The target is CyaY, an iron-sulfur cluster assembly protein from Gammaproteobacteria, and the starting design is an antibody Fv.

Target sequence: MEAQEFHAKADELFLAIEQWLETESDDIDFESQEGLLTIILPNTQRLIFSRQTSLGEIWLASPQGAYHFQYQNGAWRTRQDQLLLETLVAIVEAQANIRLDLTHFGK

Starting design: VH: QVQLQQWGAGLLKPSETLSLTCGVYGESLDDYFWSWVRQPPGKRLEWIGEIIHNELTEYHPSLKSRVTISLDMSKNQFSLNLTSVTAADTAVYFCARIDWDDNRGLDPWGQGTLVTVSS VL: DIQMTQSPSFVSASVGDRVTITCRASQGIGKNLAWYQQKPGKAPKLVIYAASSLQSGVPSRFSGSGSGTEFTLTISSLQPEDFATYYCQHNGLAASFGQGTKLEIK

In silico complex, binder last:
């Protein structure tokens, strides 16, 4: 994937995640830096998405583990075929007991 | 098979800058995250910091004002700089790979470098 | 930040003994916990990852358990090469170590 296309898809993803989380809960905050999206949970734990442009990957760091996602078949997924959004749902529920509704993503 | 080898000056005077380098063999720096850990003689392991992204670092709050971790992609190396050293910075310093796939932790580690700050 | 507390700090034991070391996290970390063995003058060596998974090349007498905030490392029958210091570690962003447990020959 070319770097320009990667950044366009990553921008689209980060914006959609922010809009979705704002709709799902008032208790989640965000910080943005170049190439990073930090999600701040009510328990003050952080989830950090980072762009690895040279690899064409988005990396997620969390208290429960880290994940490397590639854009394949219309979705961001790990080499083990774990979907990014499903992973995020599981982490947020485990860390903050906040349920996220995937059917609301991208609306 | 990944191996880490580290080098740098092991004897410093107070106020000098500690500078260590870790060479990564068998894989690219792009594939993982990288960390420095130290251990004062007879004491516990102390995390110094890590580099998460080519440009982003996280540091122990007590060291943040003095520490820099950086990558050199052309040499497949990463480095530690710690300014204004004192006797309290005497320790064995280790580099390590952070392998977050499968929550594997720090593996492998460099061989360690004893840094002594003379009085 | 997540703080890791180990107990006991010190164990005196004999070859053949069963030893249990515990580690507590100040906040839930799922199974994102590693155990390391360190011998004097050497780098730490990964023993257990993901709370309970045995690292390749580590003897099966080592086992780990736990999730959330409470974790245990067990050595079922001590061997001479097992006398070392053991550390738990939360392996996530801004990793942190327990204070260590020194296992000595009785």
């Amino acid at each position: 994937m070319e770097a320009q296309e990667f950044h366009a898809k990553a921008d689209e993803l980060f914006l959609a995640i922010e809009q979705w989380l704002e709709t799902e809960s008032d208790d989640i905050d965000f910080e943005s830096q170049e190439g990073l999206l930090t999600i701040i949970l009510p328990n003050t734990q952080r989830l950090i998405f980072s762009r690895q442009t040279s690899l064409g990957e988005i990396w997620l760091a969390s208290p429960q583990g880290a994940y490397h996602f590639q854009y394949q078949n219309g979705a961001w997924r790990t080499r083990q075929d774990q979907l990014l959004l499903e992973t995020l749902v599981a982490i947020v529920e485990a860390q903050a007991n906040i349920r996220l509704d995937l059917t609301h993503f991208g609306k | 098979q990944v191996q880490l080898q580290q080098w740098g000056a092991g004897l410093l005077k107070p106020s000098e800058t500690l500078s260590l380098t870790c060479g990564v063999y068998g894989e690219s720096l792009d594939d993982y995250f990288w960390s420095w850990v130290r251990q004062p003689p007879g004491k516990r392991l102390e995390w110094i910091g890590e580099i998460i992204h080519n440009e982003l670092t996280e540091y122990h709050p007590s060291l943040k004002s003095r520490v820099t971790i950086s990558l050199d992609m052309s040499k497949n190396q990463f480095s530690l700089n710690l300014t204004s050293v004192t006797a309290a910075d005497t320790a064995v310093y280790f580099c390590a790979r952070i392998d977050w796939d499968d929550n594997r932790g720090l593996d492998p580690w460099g061989q360690g470098t004893l840094v002594t700050v003379s009085s | 930040d997540i703080q890791m507390t180990q107990s006991p700090s010190f164990v005196s034991a004999s070859v053949g003994d069963r030893v249990t070391i515990t580690c507590r996290a100040s906040q839930g970390i799922g199974k994102n916990l590693a155990w390391y063995q360190q011998k004097p003058g050497k780098a730490p060596k990964l023993v257990i990852y993901a709370a309970s998974s045995l690292q390749s090349g580590v003897p099966s007498r080592f086992s780990g358990s736990g999730s959330g905030t409470e974790f245990t490392l067990t050595i079922s029958s001590l061997q001479p090469e097992d006398f070392a210091t053991y550390y738990c570690q939360h392996n996530g962003l801004a990793a942190s170590f327990g204070q260590g447990t020194k296992l000595e020959i009785k």

Binder residues carry H: for the heavy chain or L: for the light chain, and unprefixed residues belong to the target. Numbering is sequential along each chain, not by an antibody scheme. All structures and binding changes here are computed predictions, not experimental observations.

The Fv sits over the target's strands and an adjoining loop. H:Phe33 rests against Trp59, H:Leu56 against Leu36, H:Trp100 against Ala61 and Ala66, and L:Leu93 against Ile48 and Ala61. L:Asn32 and L:His90 hydrogen-bond to the backbone of Pro63 in the loop, and the backbone of L:Gly28 bonds to Gln95.

## Step 1: L:Asn32→Leu

Predicted affinity falls with this CDR-L1 replacement. The asparagine bonds to the Pro63 backbone and lies against Gln64, while the variant cannot be placed reliably. Leucine is similar in size but cannot donate that hydrogen bond, which may explain the loss.

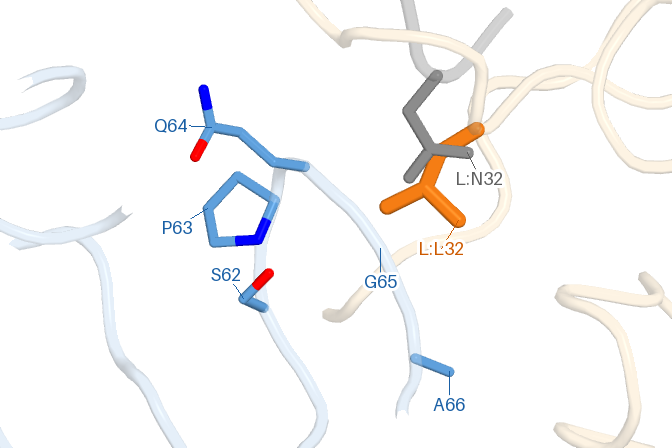
L:Asn32→Leu beside target residues Ser62 to Ala66, with the old side chain gray, the new one orange and the target blue. Each close-up shows one of several predicted models, with close polar atoms joined by dashes; the text counts only contacts that most of the models share.

## Step 2: L:Leu93→Val

This CDR-L3 variant is expected to be a stronger binder and becomes the best design so far. Valine keeps the contacts with Ile48 and Ala61 and adds Arg46. Elsewhere, H:Ile52 meets Leu36, H:Asn103 meets Gly65, and H:Asn54 bonds to the Glu34 backbone. The shorter hydrophobic side chain perhaps lets the whole Fv settle closer.

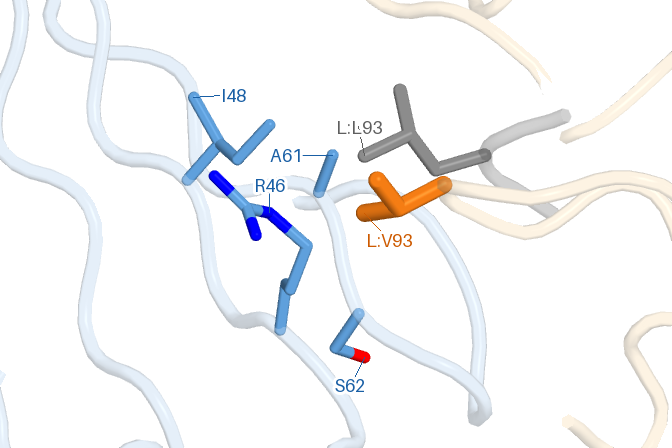
L:Leu93→Val with target Arg46, Ile48, Ala61 and Ser62.

## Step 3: L:Gly30→Glu

Predicted binding is reduced. The CDR-L1 glycine only grazes Gln64, and the variant's position on the target is uncertain. The loop may lack room for a side chain here, or need glycine's backbone freedom.

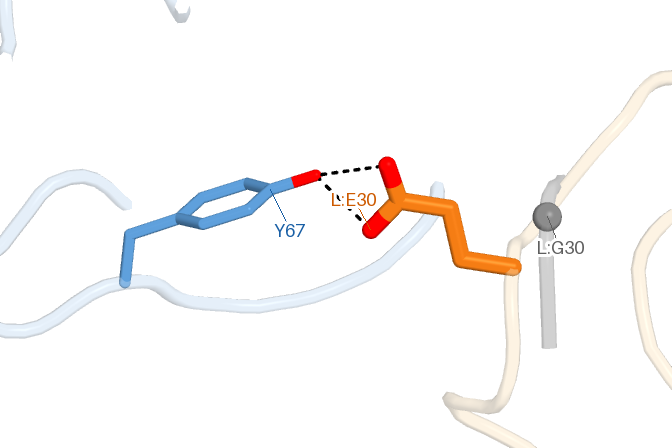
L:Gly30→Glu with target Tyr67.

## Step 4: H:Asp101→Tyr

Predicted binding is essentially unchanged, and the replacement is not kept. Where the CDR-H3 aspartate just brushes His68, tyrosine lies against Trp59 and His68 and bonds to Arg79. However, the H:Asn54 bond to Glu34 disappears, as do the contacts of H:Asn103 with Gly65 and L:Ile2 with Pro63. Gains and losses appear to cancel.

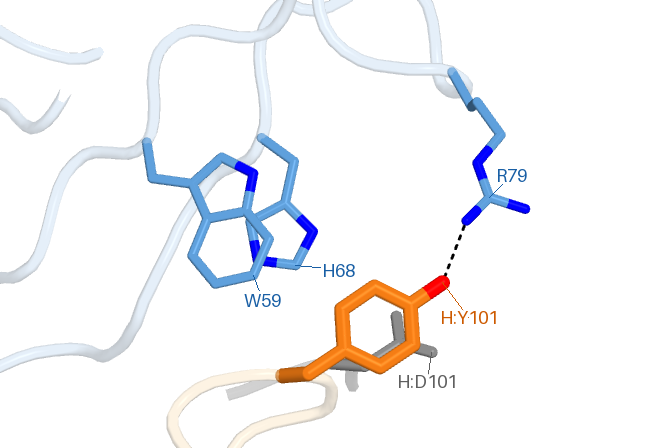
H:Asp101→Tyr with target Trp59, His68 and Arg79.

## Step 5: L:Gly28→Ala + L:Gly30→Val

Predicted affinity falls sharply. The L:Gly28 backbone bonds to Gln95 and L:Gly30 skims Gln64, but the variant has no dependable placement. Side chains at these glycines may distort CDR-L1, though the two effects cannot be separated.

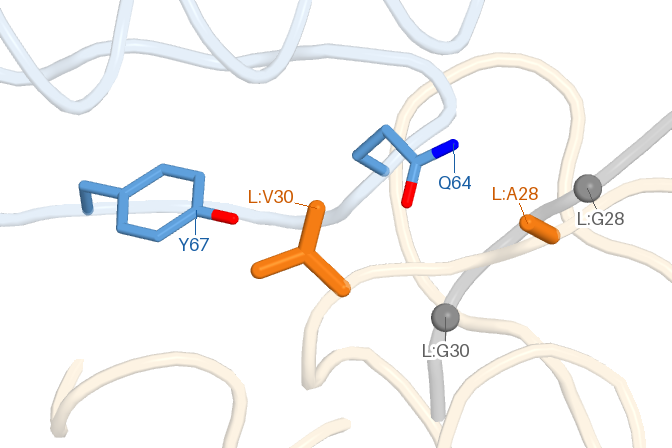
L:Gly28→Ala + L:Gly30→Val with target Gln64 and Tyr67.

## Step 6: H:Ile52→Asn + L:Gly92→Thr

A much weaker binder is expected, and its binding mode is unresolved. In CDR-H2, a polar group replaces the isoleucine lying against Leu36. In CDR-L3, a branched side chain replaces a glycine close to Ser62. Lost hydrophobic contact or crowding could each be responsible.

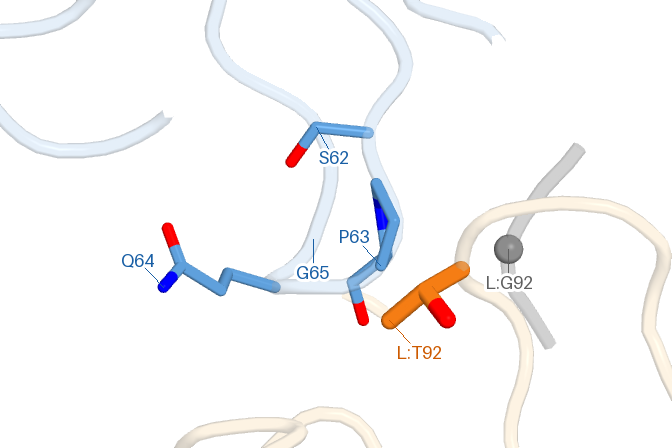
L:Gly92→Thr, with the variant laid onto the earlier pose, beside target Ser62, Pro63, Gln64 and Gly65.

## Step 7: L:Ala94→Gln

Predicted affinity rises, making this the best design so far. The CDR-L3 alanine has no consistent target contact, whereas the longer, polar glutamine just reaches Thr44 and Gln45. H:His53 also comes to rest against Leu36. These modest changes do not clearly explain the gain.

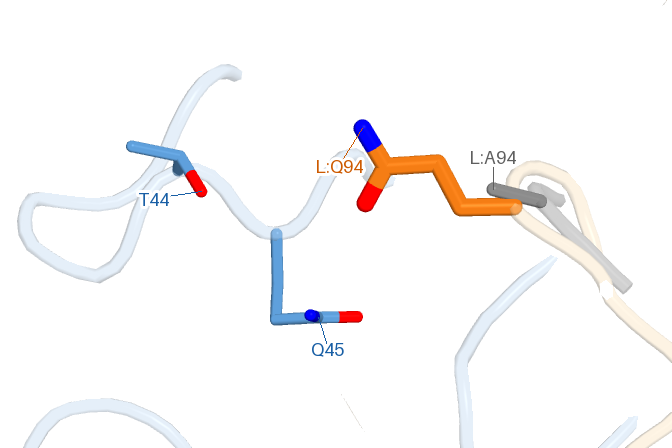
L:Ala94→Gln with target Thr44 and Gln45.

## Step 8: H:Asn54→Tyr

Predicted affinity stays about level, so the design remains as it was. In this background neither residue at this CDR-H2 position engages the target consistently, and H:Glu58 loses its contact with Arg46. The ring seems to find no surface to use.

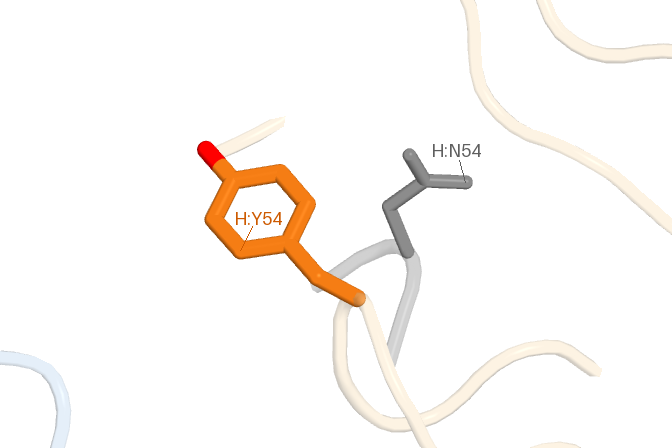
H:Asn54→Tyr, with the old binder laid onto the new pose and no target residue near enough to draw.

## Step 9: H:His53→Pro + H:Asn54→Tyr + H:Leu56→His

Predicted binding is improved, and all three CDR-H2 replacements are carried forward. H:Tyr54 now lies along Glu34, Gly35 and Leu36 and bonds to the Arg51 backbone. H:His56 bonds to Gln33 and rests against Leu36, where the leucine had come to make only glancing contacts. H:Pro53 touches Leu36 more lightly than the histidine did, and H:Ile52 gains Ile48.

Since tyrosine alone brought no gain, its neighbours may position it, perhaps through proline stiffening the loop. No single replacement can take the credit.

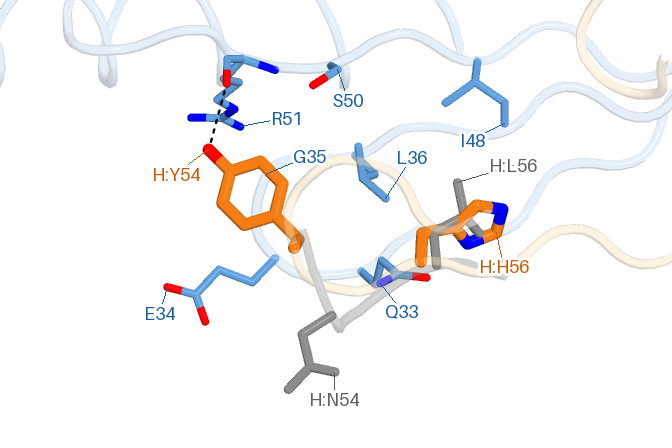
H:Asn54→Tyr + H:Leu56→His, with the old binder laid onto the new pose, beside target Gln33, Glu34, Gly35, Leu36 and Arg51.

## Step 10: H:Asn103→Asp + L:Gly28→Ser + L:Asn32→Ile

Predicted binding is greatly reduced, with no trustworthy arrangement of the complex. All three original residues make hydrogen bonds: H:Asn103 to the Ala66 backbone, L:Gly28 to Gln95 and L:Asn32 to the Pro63 backbone. Isoleucine removes a polar side chain as leucine did in step 1, but the added charge and lost glycine may also contribute.

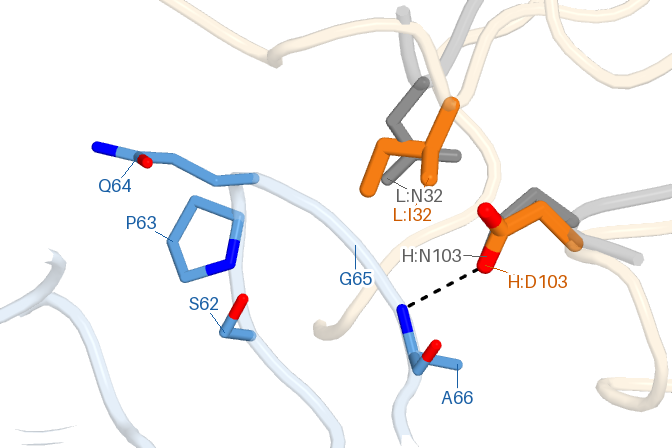
L:Asn32→Ile + H:Asn103→Asp beside target residues Ser62 to Ala66.

## Step 11: H:Tyr54→Asp

This variant is expected to be a weaker binder. Aspartate gives up the contacts with Glu34, Gly35 and Leu36 and only brushes Arg51, while H:Ile52 loses Ile48. In the remodelled loop the broad ring appears useful, and a negative charge near Glu34 may be unwelcome.

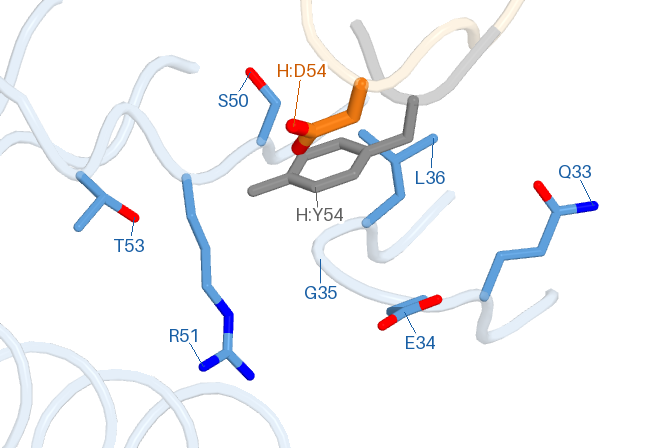
H:Tyr54→Asp with target Glu34, Gly35, Leu36 and Arg51.

## Step 12: H:Asp101→Tyr + L:Ile29→Leu

Predicted affinity rises, and the pair enters the best design so far. Position H:101 trades contact with His68 for an aromatic contact with Trp59. L:Leu29 in CDR-L1 skims Pro63 and Gln64 just as isoleucine did. The tyrosine was neutral in step 4, so the gain could come from its new background, from the leucine, or from both.

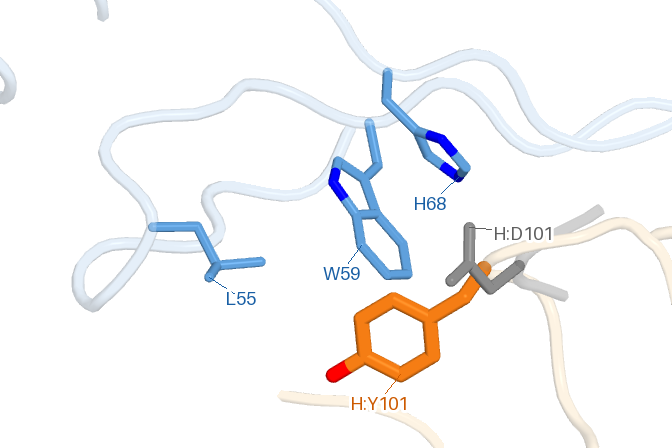
H:Asp101→Tyr with target Leu55, Trp59 and His68.

## Step 13: H:Tyr54→Phe + H:Glu58→Asn + H:Tyr101→Asn

Predicted affinity drops steeply, and the variant cannot be positioned with confidence. The replacements remove the hydroxyl of H:Tyr54, which may supply its bond to Arg51, the charge behind the H:Glu58 salt bridge with Arg46, and the ring against Trp59. Their separate costs are unknown.

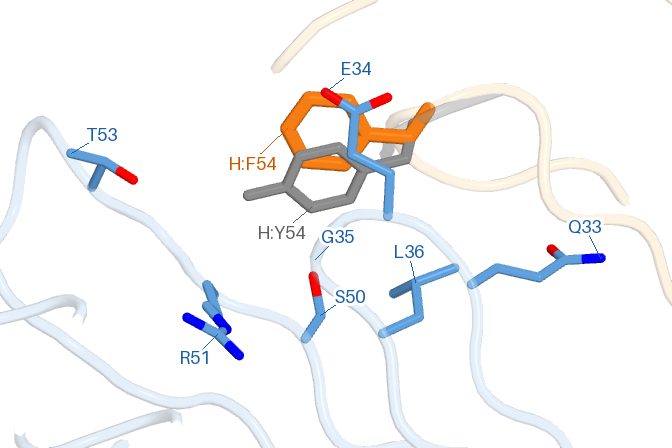
H:Tyr54→Phe with target Glu34, Gly35, Leu36 and Arg51.

## Step 14: H:His56→Asn + H:Asn103→Asp

The pair is expected to make a far weaker binder. Locally little changes: H:Asn56 retains Gln33 and Leu36, and H:Asp103 still bonds to the Ala66 backbone, though it loses Gly65. But the Fv shifts, and H:Tyr54 loses Glu34, Leu36 and its Arg51 bond. Conservative replacements can apparently keep their own hydrogen bonds while unsettling the interface elsewhere.

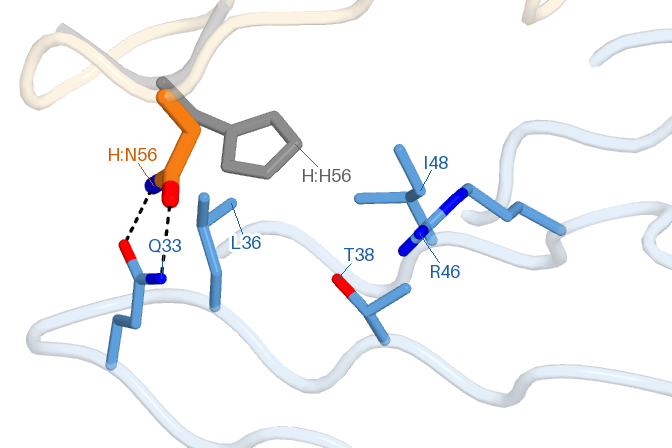
H:His56→Asn with target Gln33, Leu36, Thr38, Arg46 and Ile48.

## Step 15: H:Phe33→Leu

Predicted affinity falls. The CDR-H1 phenylalanine rests against Trp59, while leucine makes no lasting target contact. H:Tyr101 also loses Trp59, and H:Trp100 loses its backbone bond to His68. The ring probably supports the whole aromatic cluster, which hydrophobicity alone does not achieve.

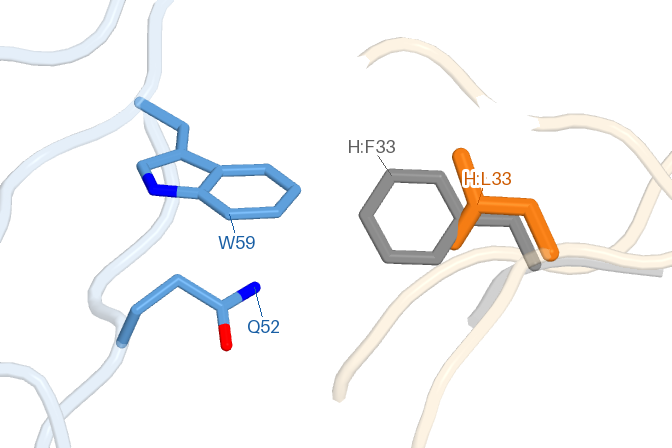
H:Phe33→Leu with target Gln52 and Trp59.

## Step 16: H:Tyr101→Arg + L:Gly30→Asp + L:His90→Tyr

Predicted binding is much reduced, and the docking is uncertain. Arginine replaces a ring against Trp59, aspartate replaces the glycine near Gln64, and tyrosine enlarges a CDR-L3 residue that now only brushes Pro63. The result fits the earlier losses at L:Gly30 without isolating that position.

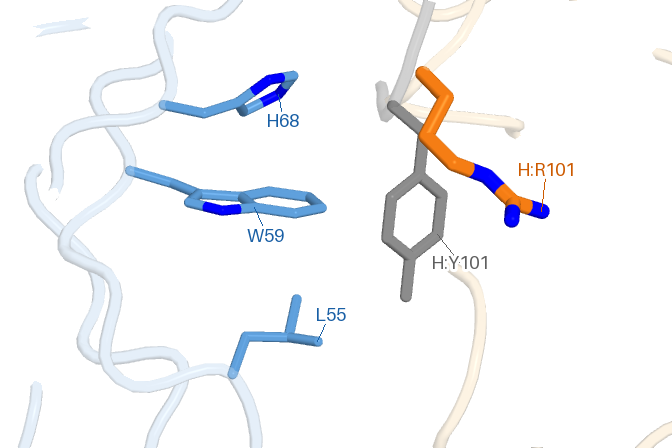
H:Tyr101→Arg, with the variant laid onto the earlier pose, beside target Leu55, Trp59 and His68.

## Step 17: H:Tyr54→Asn + H:His56→Asn

A large fall in affinity is predicted. H:Asn54 keeps the Arg51 backbone bond but loses Glu34, Gly35 and Leu36. H:Asn56 stays against Leu36 but does not bond to Gln33. Small amides seem unable to cover this patch as the two rings do.

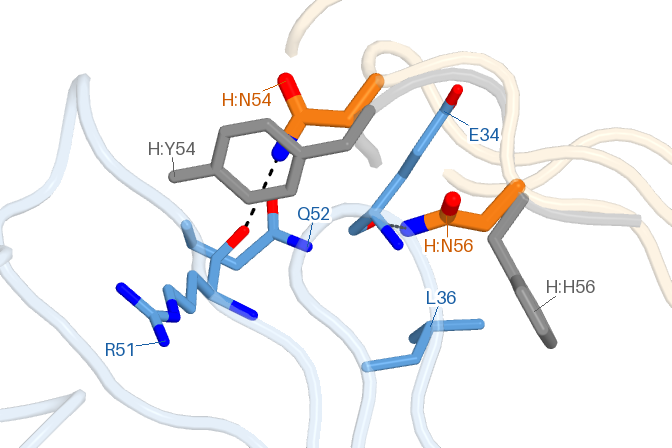
H:Tyr54→Asn + H:His56→Asn, with the old binder laid onto the new pose, beside target Glu34, Leu36, Arg51 and Gln52.

## What the predictions favor

The best design overall comes from step 12. It carries H:His53→Pro + H:Asn54→Tyr + H:Leu56→His + H:Asp101→Tyr + L:Ile29→Leu + L:Leu93→Val + L:Ala94→Gln. It is expected to be a much stronger binder than the start, with moderate confidence in the modelled interface.

Final design: VH: QVQLQQWGAGLLKPSETLSLTCGVYGESLDDYFWSWVRQPPGKRLEWIGEIIPYEHTEYHPSLKSRVTISLDMSKNQFSLNLTSVTAADTAVYFCARIDWYDNRGLDPWGQGTLVTVSS VL: DIQMTQSPSFVSASVGDRVTITCRASQGLGKNLAWYQQKPGKAPKLVIYAASSLQSGVPSRFSGSGSGTEFTLTISSLQPEDFATYYCQHNGVQASFGQGTKLEIK

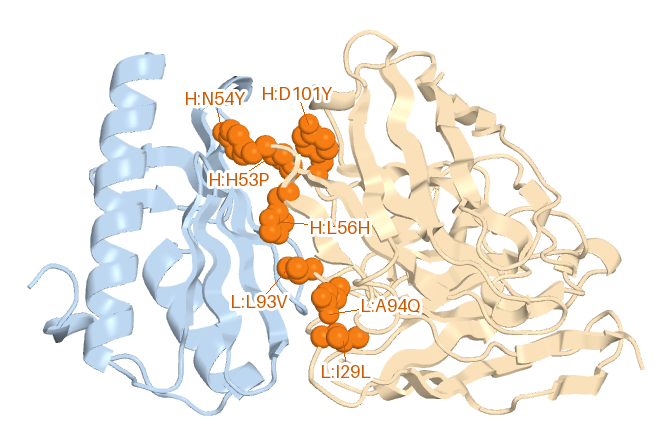
The final complex, with the target pale blue, the binder pale orange and side chains that differ from the start as orange spheres.

The predictions favor aromatic residues around Trp59: H:Phe33, alongside H:Trp100 and H:Tyr101. Along Gln33 to Leu36 they favor rings that can also hydrogen-bond, H:Tyr54 and H:His56, in a loop containing H:Pro53. Near Ile48 they favor compact hydrophobic side chains, L:Val93 and H:Ile52, with the acidic H:Glu58 paired to Arg46. The Pro63 to Ala66 loop offers its backbone to neutral amides, L:Asn32 and H:Asn103, and L:Gln94 suits the polar edge by Thr44 and Gln45.

The predictions argue against a hydrophobic residue at L:32, a side chain at L:30, and loss of the ring at H:33 or, in the remodelled loop, H:54. Replacing L:Gly28 or L:Gly92, shrinking H:His56 and making H:103 acidic also look risky, though these are tested only in combination with other replacements.